Researcher: The target is a porin family protein from Bacteroidota: MKQISTLLLLFFFTILHAQDDQKTSGLFYKASLSATLTNNEDYTIGNDNDESFINLNGIFFNNTLGYQFDIRSSIGLNIEYDHYLDQSLNFLPVYLDFTYNIFDFDDQVFIRGGYGKLVDLGKAFENGNMYKAGIGYRAYDDDFKNSWLIGFDFSRKRFSFRQEEKLSSFAVFLEFMLF

The starting design is a 77-residue minibinder: SKKREDLFIQFRRVYFRNLKLGKRLLKKDPSLKEFVDEANEIQNYLFERVDSMSLEQIKESIKILWRINKRIRELLQ

The two are predicted to dock like this:
């Protein structure tokens, strides 16, 4: 009747000594690539300075070293290079972010937020600060070690030593996470 | 408690992944239907009862799910 059930029980018994626990906390590394969908340099109520709805103007490359506290929550230290083609602007954001998983299936939906500084590396880079907020989907490998992340970020940079320059960007990201 | 919630999340992650992997395994090798059906029966039995389990019972159930995960992944290779 249940020869397969007997085999499953024997199989489970024989592998008791080789069990691996799911990693739920620890250090991780991410590499990310983002492309902007829209940018807004100056926001005035009732005005739109950008005639194009979609403007593939910015490319961001990010590296994150972080720590996952539990299965839901993590913090990350980010070093990012942001290049905006139309404005010929370069930024080096160095920021902390916090990520929280809001829906858990075998994969996860998460939100994240971060804040930090735009490091002045000299003549081509701007000094300032930045905040970023995002939502995304984390697709794990079948053994839950590595993952791909895809989603959207909104970022707002305030920069320039004397100017009140502002740059808001809406971007799509693709990330690979080693956990 | 927070610890209990974390264990529920761990349980559900592996449970849902194993259901997907079982379907993928059947597509690759239909002769494994009885194995996949039996694995699903065990997993569904645990899933239906996880809300009433003690912390230790949830931990043991996660180990069972993880063993099923490893076996299915081996068969998919």
């Amino acid at each position: 009747m249940k020869q397969i059930s007997t085999l499953l029980l024997l199989f489970f018994f024989t592998i008791l000594h080789a069990q691996d626990d799911q990693k739920t906390s620890g250090l991780f590394y991410k590499a990310s690539l983002s492309a902007t969908l829209t940018n807004n340099e100056d926001y005035t109520i009732g005005n739109d300075n950008d005639e194009s709805f979609i403007n593939l103007n910015g490319i961001f490359f990010n590296n994150t070293l972080g720590y996952q506290f539990d299965i839901r929550s993590s913090i990350g230290l980010n070093i990012e290079y942001d290049h905006y083609l139309d404005q010929s602007l370069n930024f080096l954001p160095v920021y902390l972010d916090f990520t929280y998983n809001i829906f858990d299936f075998d994969d996860q939906v998460f939100i994240r937020g971060g804040y930090g500084k735009l490091v002045d590396l000299g003549k081509a880079f701007e000094n300032g600060n930045m905040y970023k907020a995002g939502i995304g989907y984390r697709a794990y490998d079948d053994d839950f070690k590595n993952s791909w992340l895809i989603g959207f970020d909104f970022s707002r940079k305030r920069f320039s030593f004397r100017q009140e320059e502002k740059l808001s960007s809406f971007a799509v990201f693709l990330e690979f996470m080693l956990f | 408690s927070k610890k209990r919630e974390d264990l529920f999340i761990q349980f559900r992650r592996v449970y849902f992944r194993n259901l997907k992997l079982g379907k993928r395994l059947l597509k690759k090798d239909p002769s494994l239907k009885e194995f996949v059906d039996e694995a699903n029966e065990i997993q569904n039995y645990l899933f239906e009862r996880v809300d009433s389990m003690s912390l230790e019972q949830i931990k043991e159930s996660i180990k069972i799910l993880w063993r099923i995960n490893k076996r299915i992944r081996e068969l998919l290779q």

How does it sit?

Modeller: Helix 1 lies across acidic target loops, with binder Arg17, Lys20 and Arg24 pairing with aspartates. Helix 3 adds contacts around target Asp142 to Phe144. All structures and binding outcomes here are computed, not measured.

Researcher: True or false: with glutamate in place of Ile9, tryptophan in place of Gln10 and lysine in place of Phe16, the mutant binds less tightly than this baseline.

Modeller: True, far less tightly in the prediction, with no reliable pose. Ile9 rests against target Ile71 and Phe16 against target Phe105, so charges may suit these greasy spots poorly.

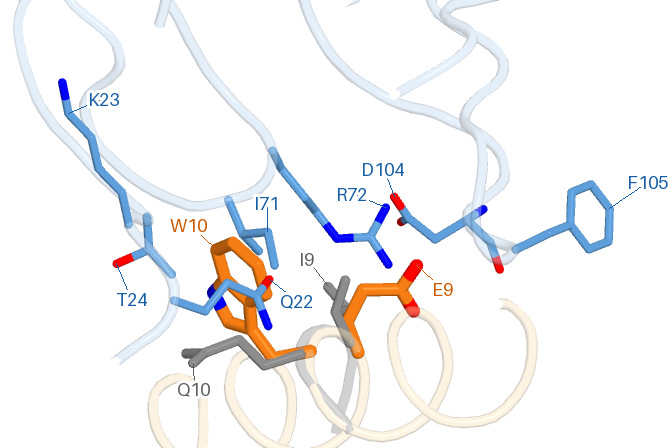
Binder Trp10 and Glu9 near target Gln22, Ile71 and Arg72, with old side chains gray, new ones orange and target residues blue. Only one of the repeated predictions is pictured each time, with dashes for its possible hydrogen bonds; only those that persist from model to model count as bonds in the text.

Researcher: Would it bind better or worse with valine in place of Arg13 and tryptophan in place of both Val14 and Arg17?

Modeller: Far worse, apparently, with no dependable pose predicted. Arg17 forms salt bridges with target Asp106, Asp107 and Asp142, which tryptophan cannot reproduce, though any of the edits could contribute.

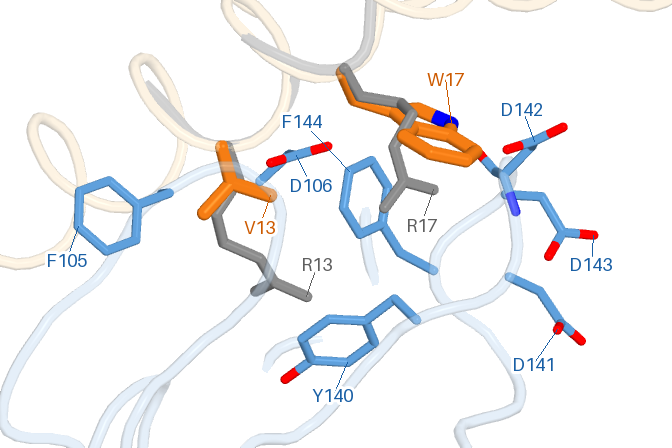
Binder Trp17 and Val13 near target Asp106, Asp142 and Phe144.

Researcher: Is the mutant with serine in place of Asp6 and valine in place of Arg13 stronger?

Modeller: No, it is predicted to be far weaker, its placement uncertain. Serine would relieve repulsion from target Asp70, but valine cannot make Arg13's hydrogen bond to target Gln22, perhaps the greater cost.

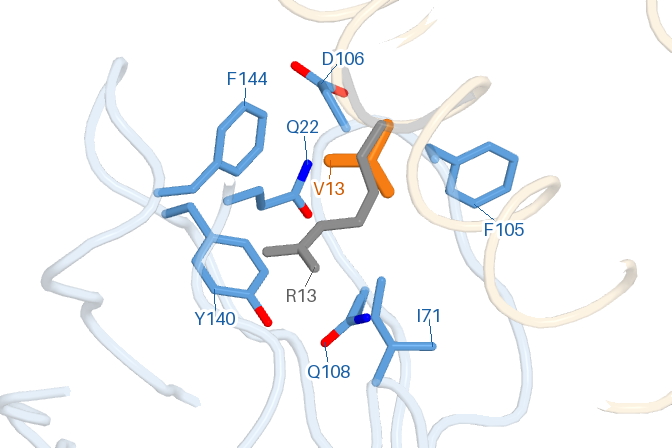
Binder Val13 near target Gln22, Ile71 and Asp106.

Researcher: Which way does binding move with methionine in place of Glu38 and serine in place of Asn69?

Modeller: Sharply downward in the model, without a trustworthy pose. Glu38 on helix 2 hydrogen-bonds to target Ser5, and Asn69 on helix 3 to the target's Asp142 backbone. Both bonds may be lost.

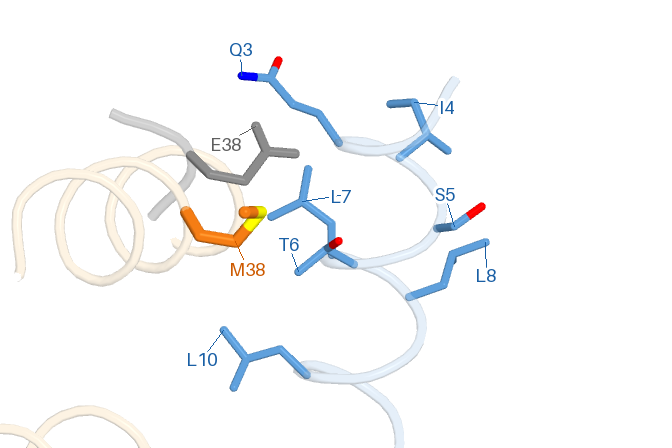
Binder Met38 near target Ile4, Ser5 and Thr6.

Researcher: How would you describe the impact of lysine in place of Ile64 and tyrosine in place of Arg73?

Modeller: Strongly negative, most likely, with no settled pose predicted. Tyrosine removes a positive charge beside target Asp142 and Asp143. Ile64 has no steady target contact, so lysine might instead disturb the binder's fold.

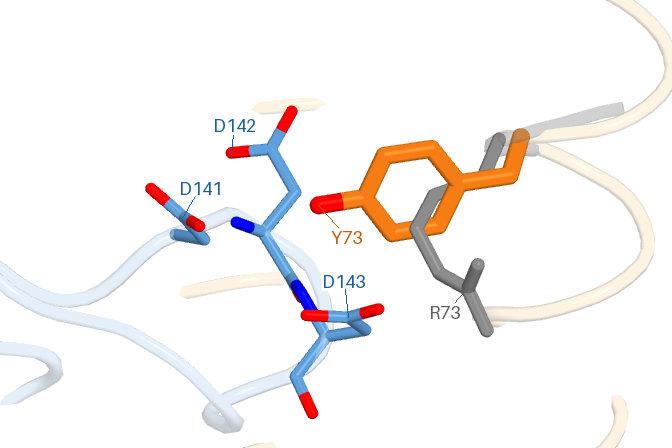
Binder Tyr73 near target Asp142 and Asp143.

Researcher: How is the favourability of binding affected by histidine in place of Arg67 and leucine in place of Lys70?

Modeller: It goes down in the prediction. Their hydrogen bonds to target Gln19 and the Ala18 backbone disappear, the binder shifts, and Asn69 loses its bond to target Asp142.

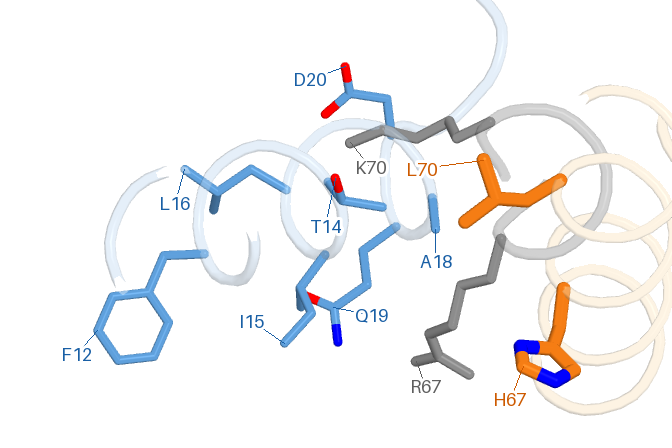
Binder His67 and Leu70 near target Ala18 and Gln19.

Researcher: True or false: leucine in place of Gln10, phenylalanine in place of Arg17 and tryptophan in place of Glu38 weaken binding.

Modeller: True, greatly, by the prediction, and no clear pose emerges. Again an uncharged ring replaces Arg17 among target aspartates, a plausible but unisolated cause.

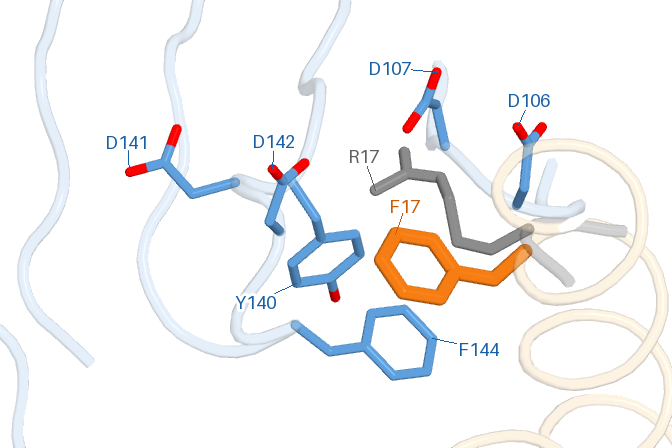
Binder Phe17 near target Asp106, Asp107 and Asp142.

Researcher: Better or worse with alanine in place of Asp6, valine in place of Leu21 and leucine in place of Arg71?

Modeller: Much worse, the model suggests, with no credible placement. Leu21 leans on target Asp142, Asp6 faces a like charge, and Arg71 has no steady target contact. These contacts hardly explain such a drop.

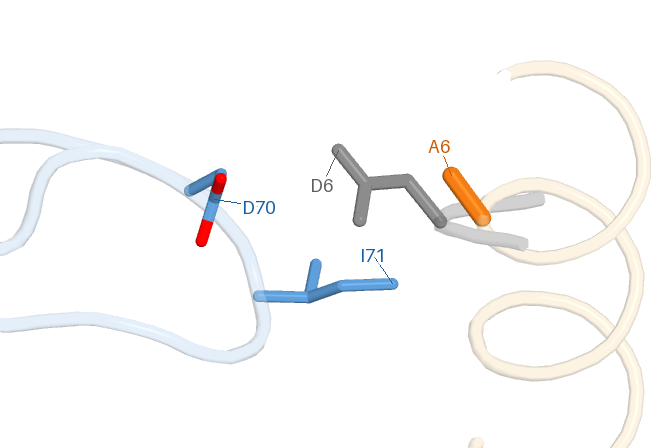
Binder Ala6 near target Asp70 and Ile71.

Researcher: Is the mutant with leucine in place of Gln10 and glutamine in place of Arg13 stronger?

Modeller: Yes, it is predicted to be stronger and becomes the baseline. Leu10 keeps contact with target Gln22. Gln13 reaches fewer residues than arginine but hydrogen-bonds to the target's Asp106 backbone, and binder Arg12 gains a bond to the Asp104 backbone. A shorter polar side chain may seat helix 1 better.

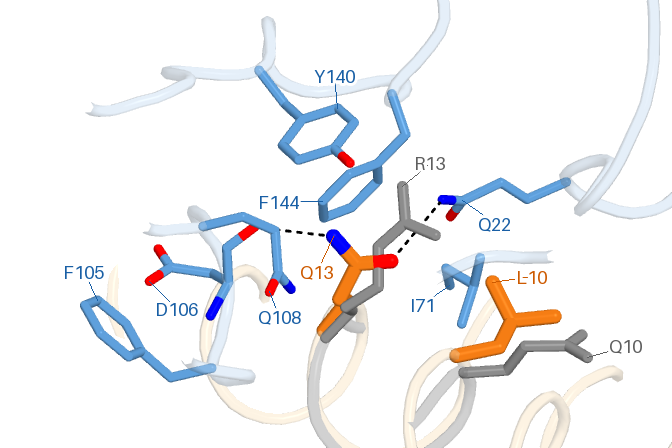
Binder Gln13 and Leu10 near target Gln22, Asp106 and Phe144.

Researcher: Which way does binding move with arginine in place of both Gln13 and Lys20, and histidine in place of Asn69?

Modeller: Steeply downward, as modelled. Arg20 adds a salt bridge to target Asp107 and His69 keeps asparagine's bond, but Arg13 bonds to target Tyr140 instead of the Asp106 backbone. That exchange may be costly.

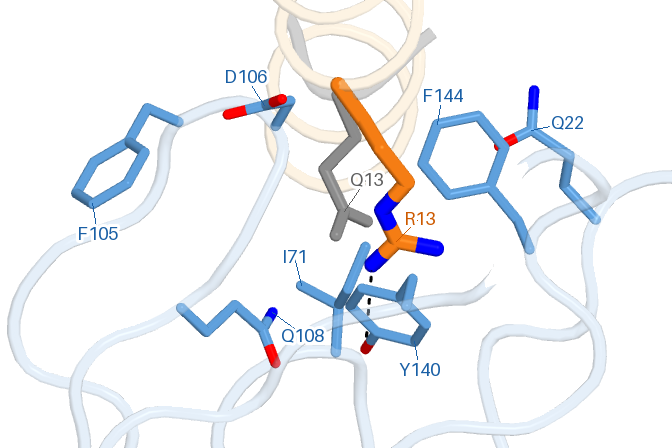
Binder Arg13 near target Asp106, Tyr140 and Phe144.

Researcher: What is the impact of phenylalanine in place of Leu10, tyrosine in place of Lys63 and arginine in place of Lys70?

Modeller: Negligible, by the prediction, so the baseline stays. Phe10 reaches target Thr24, Ile71 and Phe144, while Tyr63 and Arg70 make little contact. Binder Glu5 loses a salt bridge to target Arg72, possibly offsetting the gain.

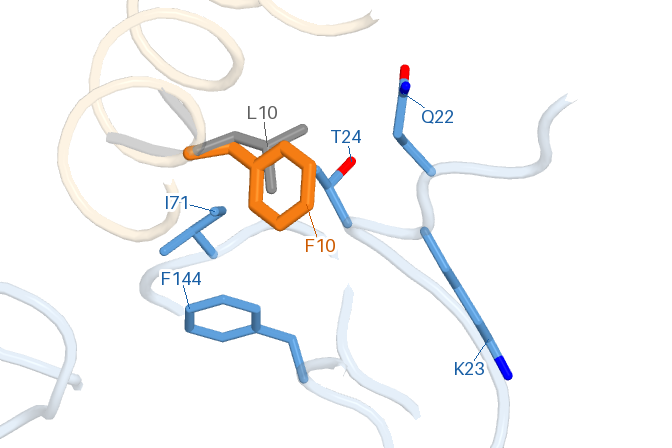
Binder Phe10 near target Thr24, Ile71 and Phe144.

Researcher: How is favourability affected by glutamine in place of Asp6, histidine in place of Asn69 and arginine in place of Lys70?

Modeller: It goes up in the model, and all three edits carry forward. Gln6 keeps aspartate's hydrogen bond to the target's Ile71 backbone without repelling target Asp70, a likely benefit. His69 preserves its bond, Arg70 has no steady partner, and binder Arg73 gains a salt bridge to target Asp143.

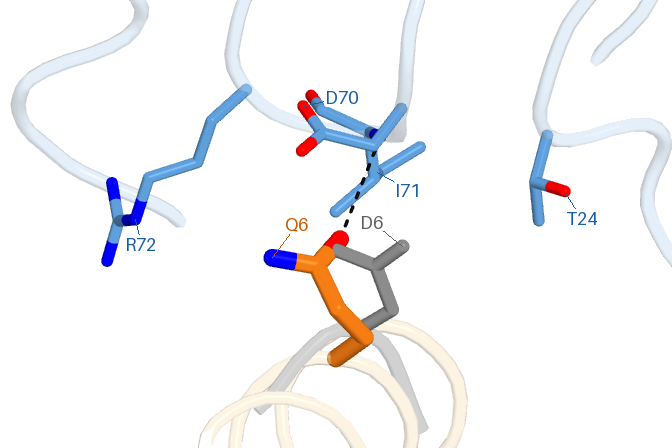
Binder Gln6 near target Asp70 and Ile71.

Researcher: True or false: arginine in place of Glu5, tyrosine in place of Phe16 and methionine in place of Trp66 weaken binding.

Modeller: True, and the predicted loss is large. Arg5 faces target Arg72, turning attraction into repulsion. Tyr16 keeps its neighbours, Met66 trades target Asp21 for Asp143, and the binder shifts, costing Arg17 its bond to the target's Tyr140 backbone.

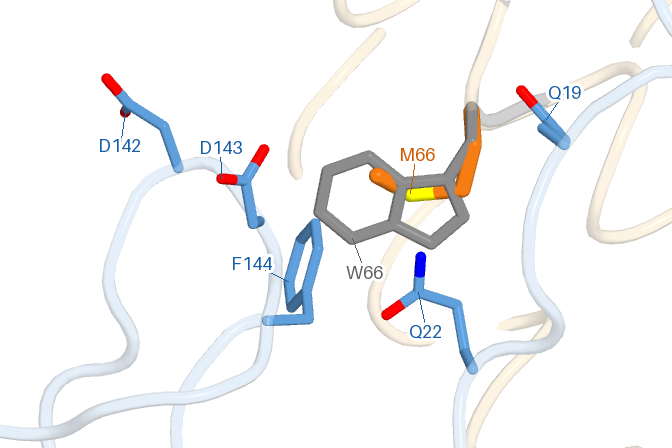
Binder Met66 near target Gln22, Asp143 and Phe144.

Researcher: Better or worse with histidine in place of Lys2, glutamine in place of Leu32 and alanine in place of Arg67?

Modeller: Better, according to the prediction, making this the baseline. His2 hydrogen-bonds to target Asp70, which lysine by now only grazes, and binder Trp66 gains a bond to target Gln22. Positions 32 and 67 have no steady target contact before or after, so their part is unclear.

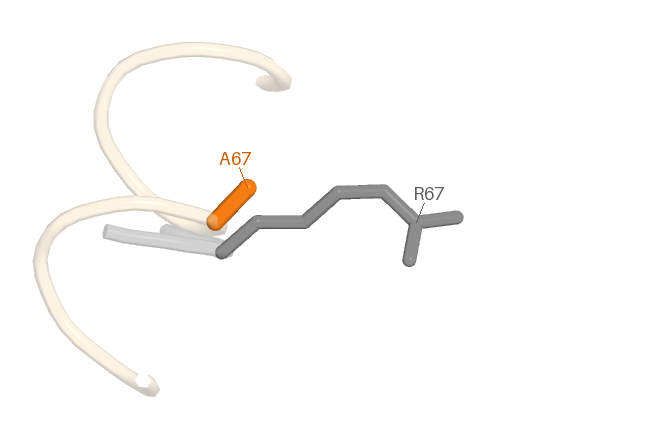
Binder Ala67, with no target residue close enough to draw.

Researcher: Is the mutant with methionine in place of Leu10, alanine in place of Arg12 and tyrosine in place of Phe16 stronger?

Modeller: No, far weaker as computed, and its pose is unresolved. Alanine cannot make Arg12's bond to the target's Asp104 backbone. The other edits alter hydrophobic contacts near target Ile71 and Phe105, so blame may be shared.

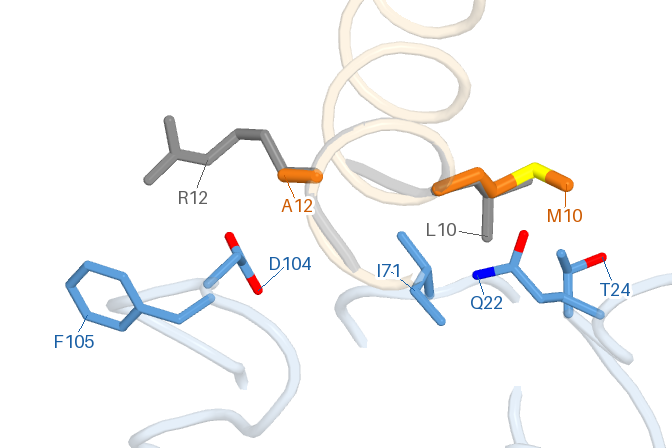
Binder Met10 and Ala12 near target Gln22, Ile71 and Asp104.

Researcher: Which way does binding move with leucine in place of Lys23 and lysine in place of Arg73?

Modeller: No real change is predicted, so the baseline stays. Position 23 makes no steady target contact, and Lys73 keeps the salt bridge to target Asp143, suggesting either positive residue serves.

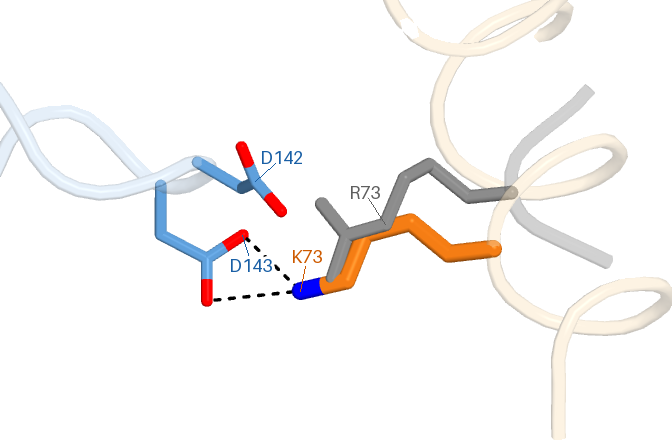
Binder Lys73 near target Asp142 and Asp143.

Researcher: Which design is best overall?

Modeller: The one carrying His2, Gln6, Leu10, Gln13, Gln32, Ala67, His69 and Arg70 has a confident modelled interface and is predicted to bind far better than the start: SHKREQLFILFRQVYFRNLKLGKRLLKKDPSQKEFVDEANEIQNYLFERVDSMSLEQIKESIKILWAIHRRIRELLQ

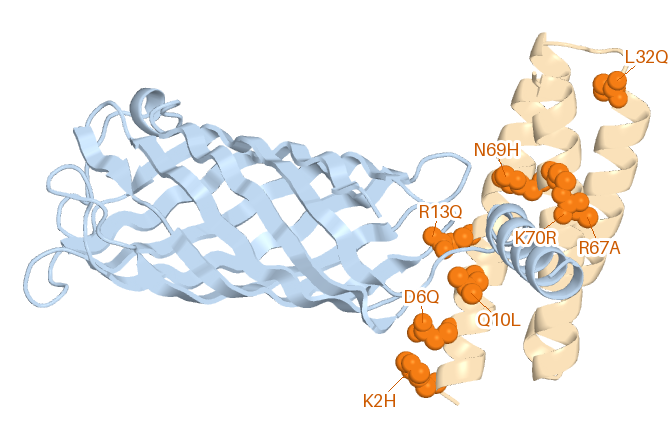
The final complex, target pale blue and binder pale orange, with changed side chains as orange spheres.

Researcher: What does this target want from a binder?

Modeller: The predictions favor positive charges at binder positions 17, 20, 24 and 73 against the target's aspartate-rich loops, and Glu5 opposite target Arg72. They favor hydrogen bonds from His2 to target Asp70, and from Gln6, Arg12, Gln13 and His69 to the target backbone. Hydrophobic contact comes from Ile9, Phe16, Trp66 and leucine or perhaps phenylalanine at position 10.

They disfavor aromatics at 17 or 73, valine or arginine at 13, replacing Phe16, and like charges facing target Asp70 or Arg72. Since edits always come in groups, each single-position preference remains an inference.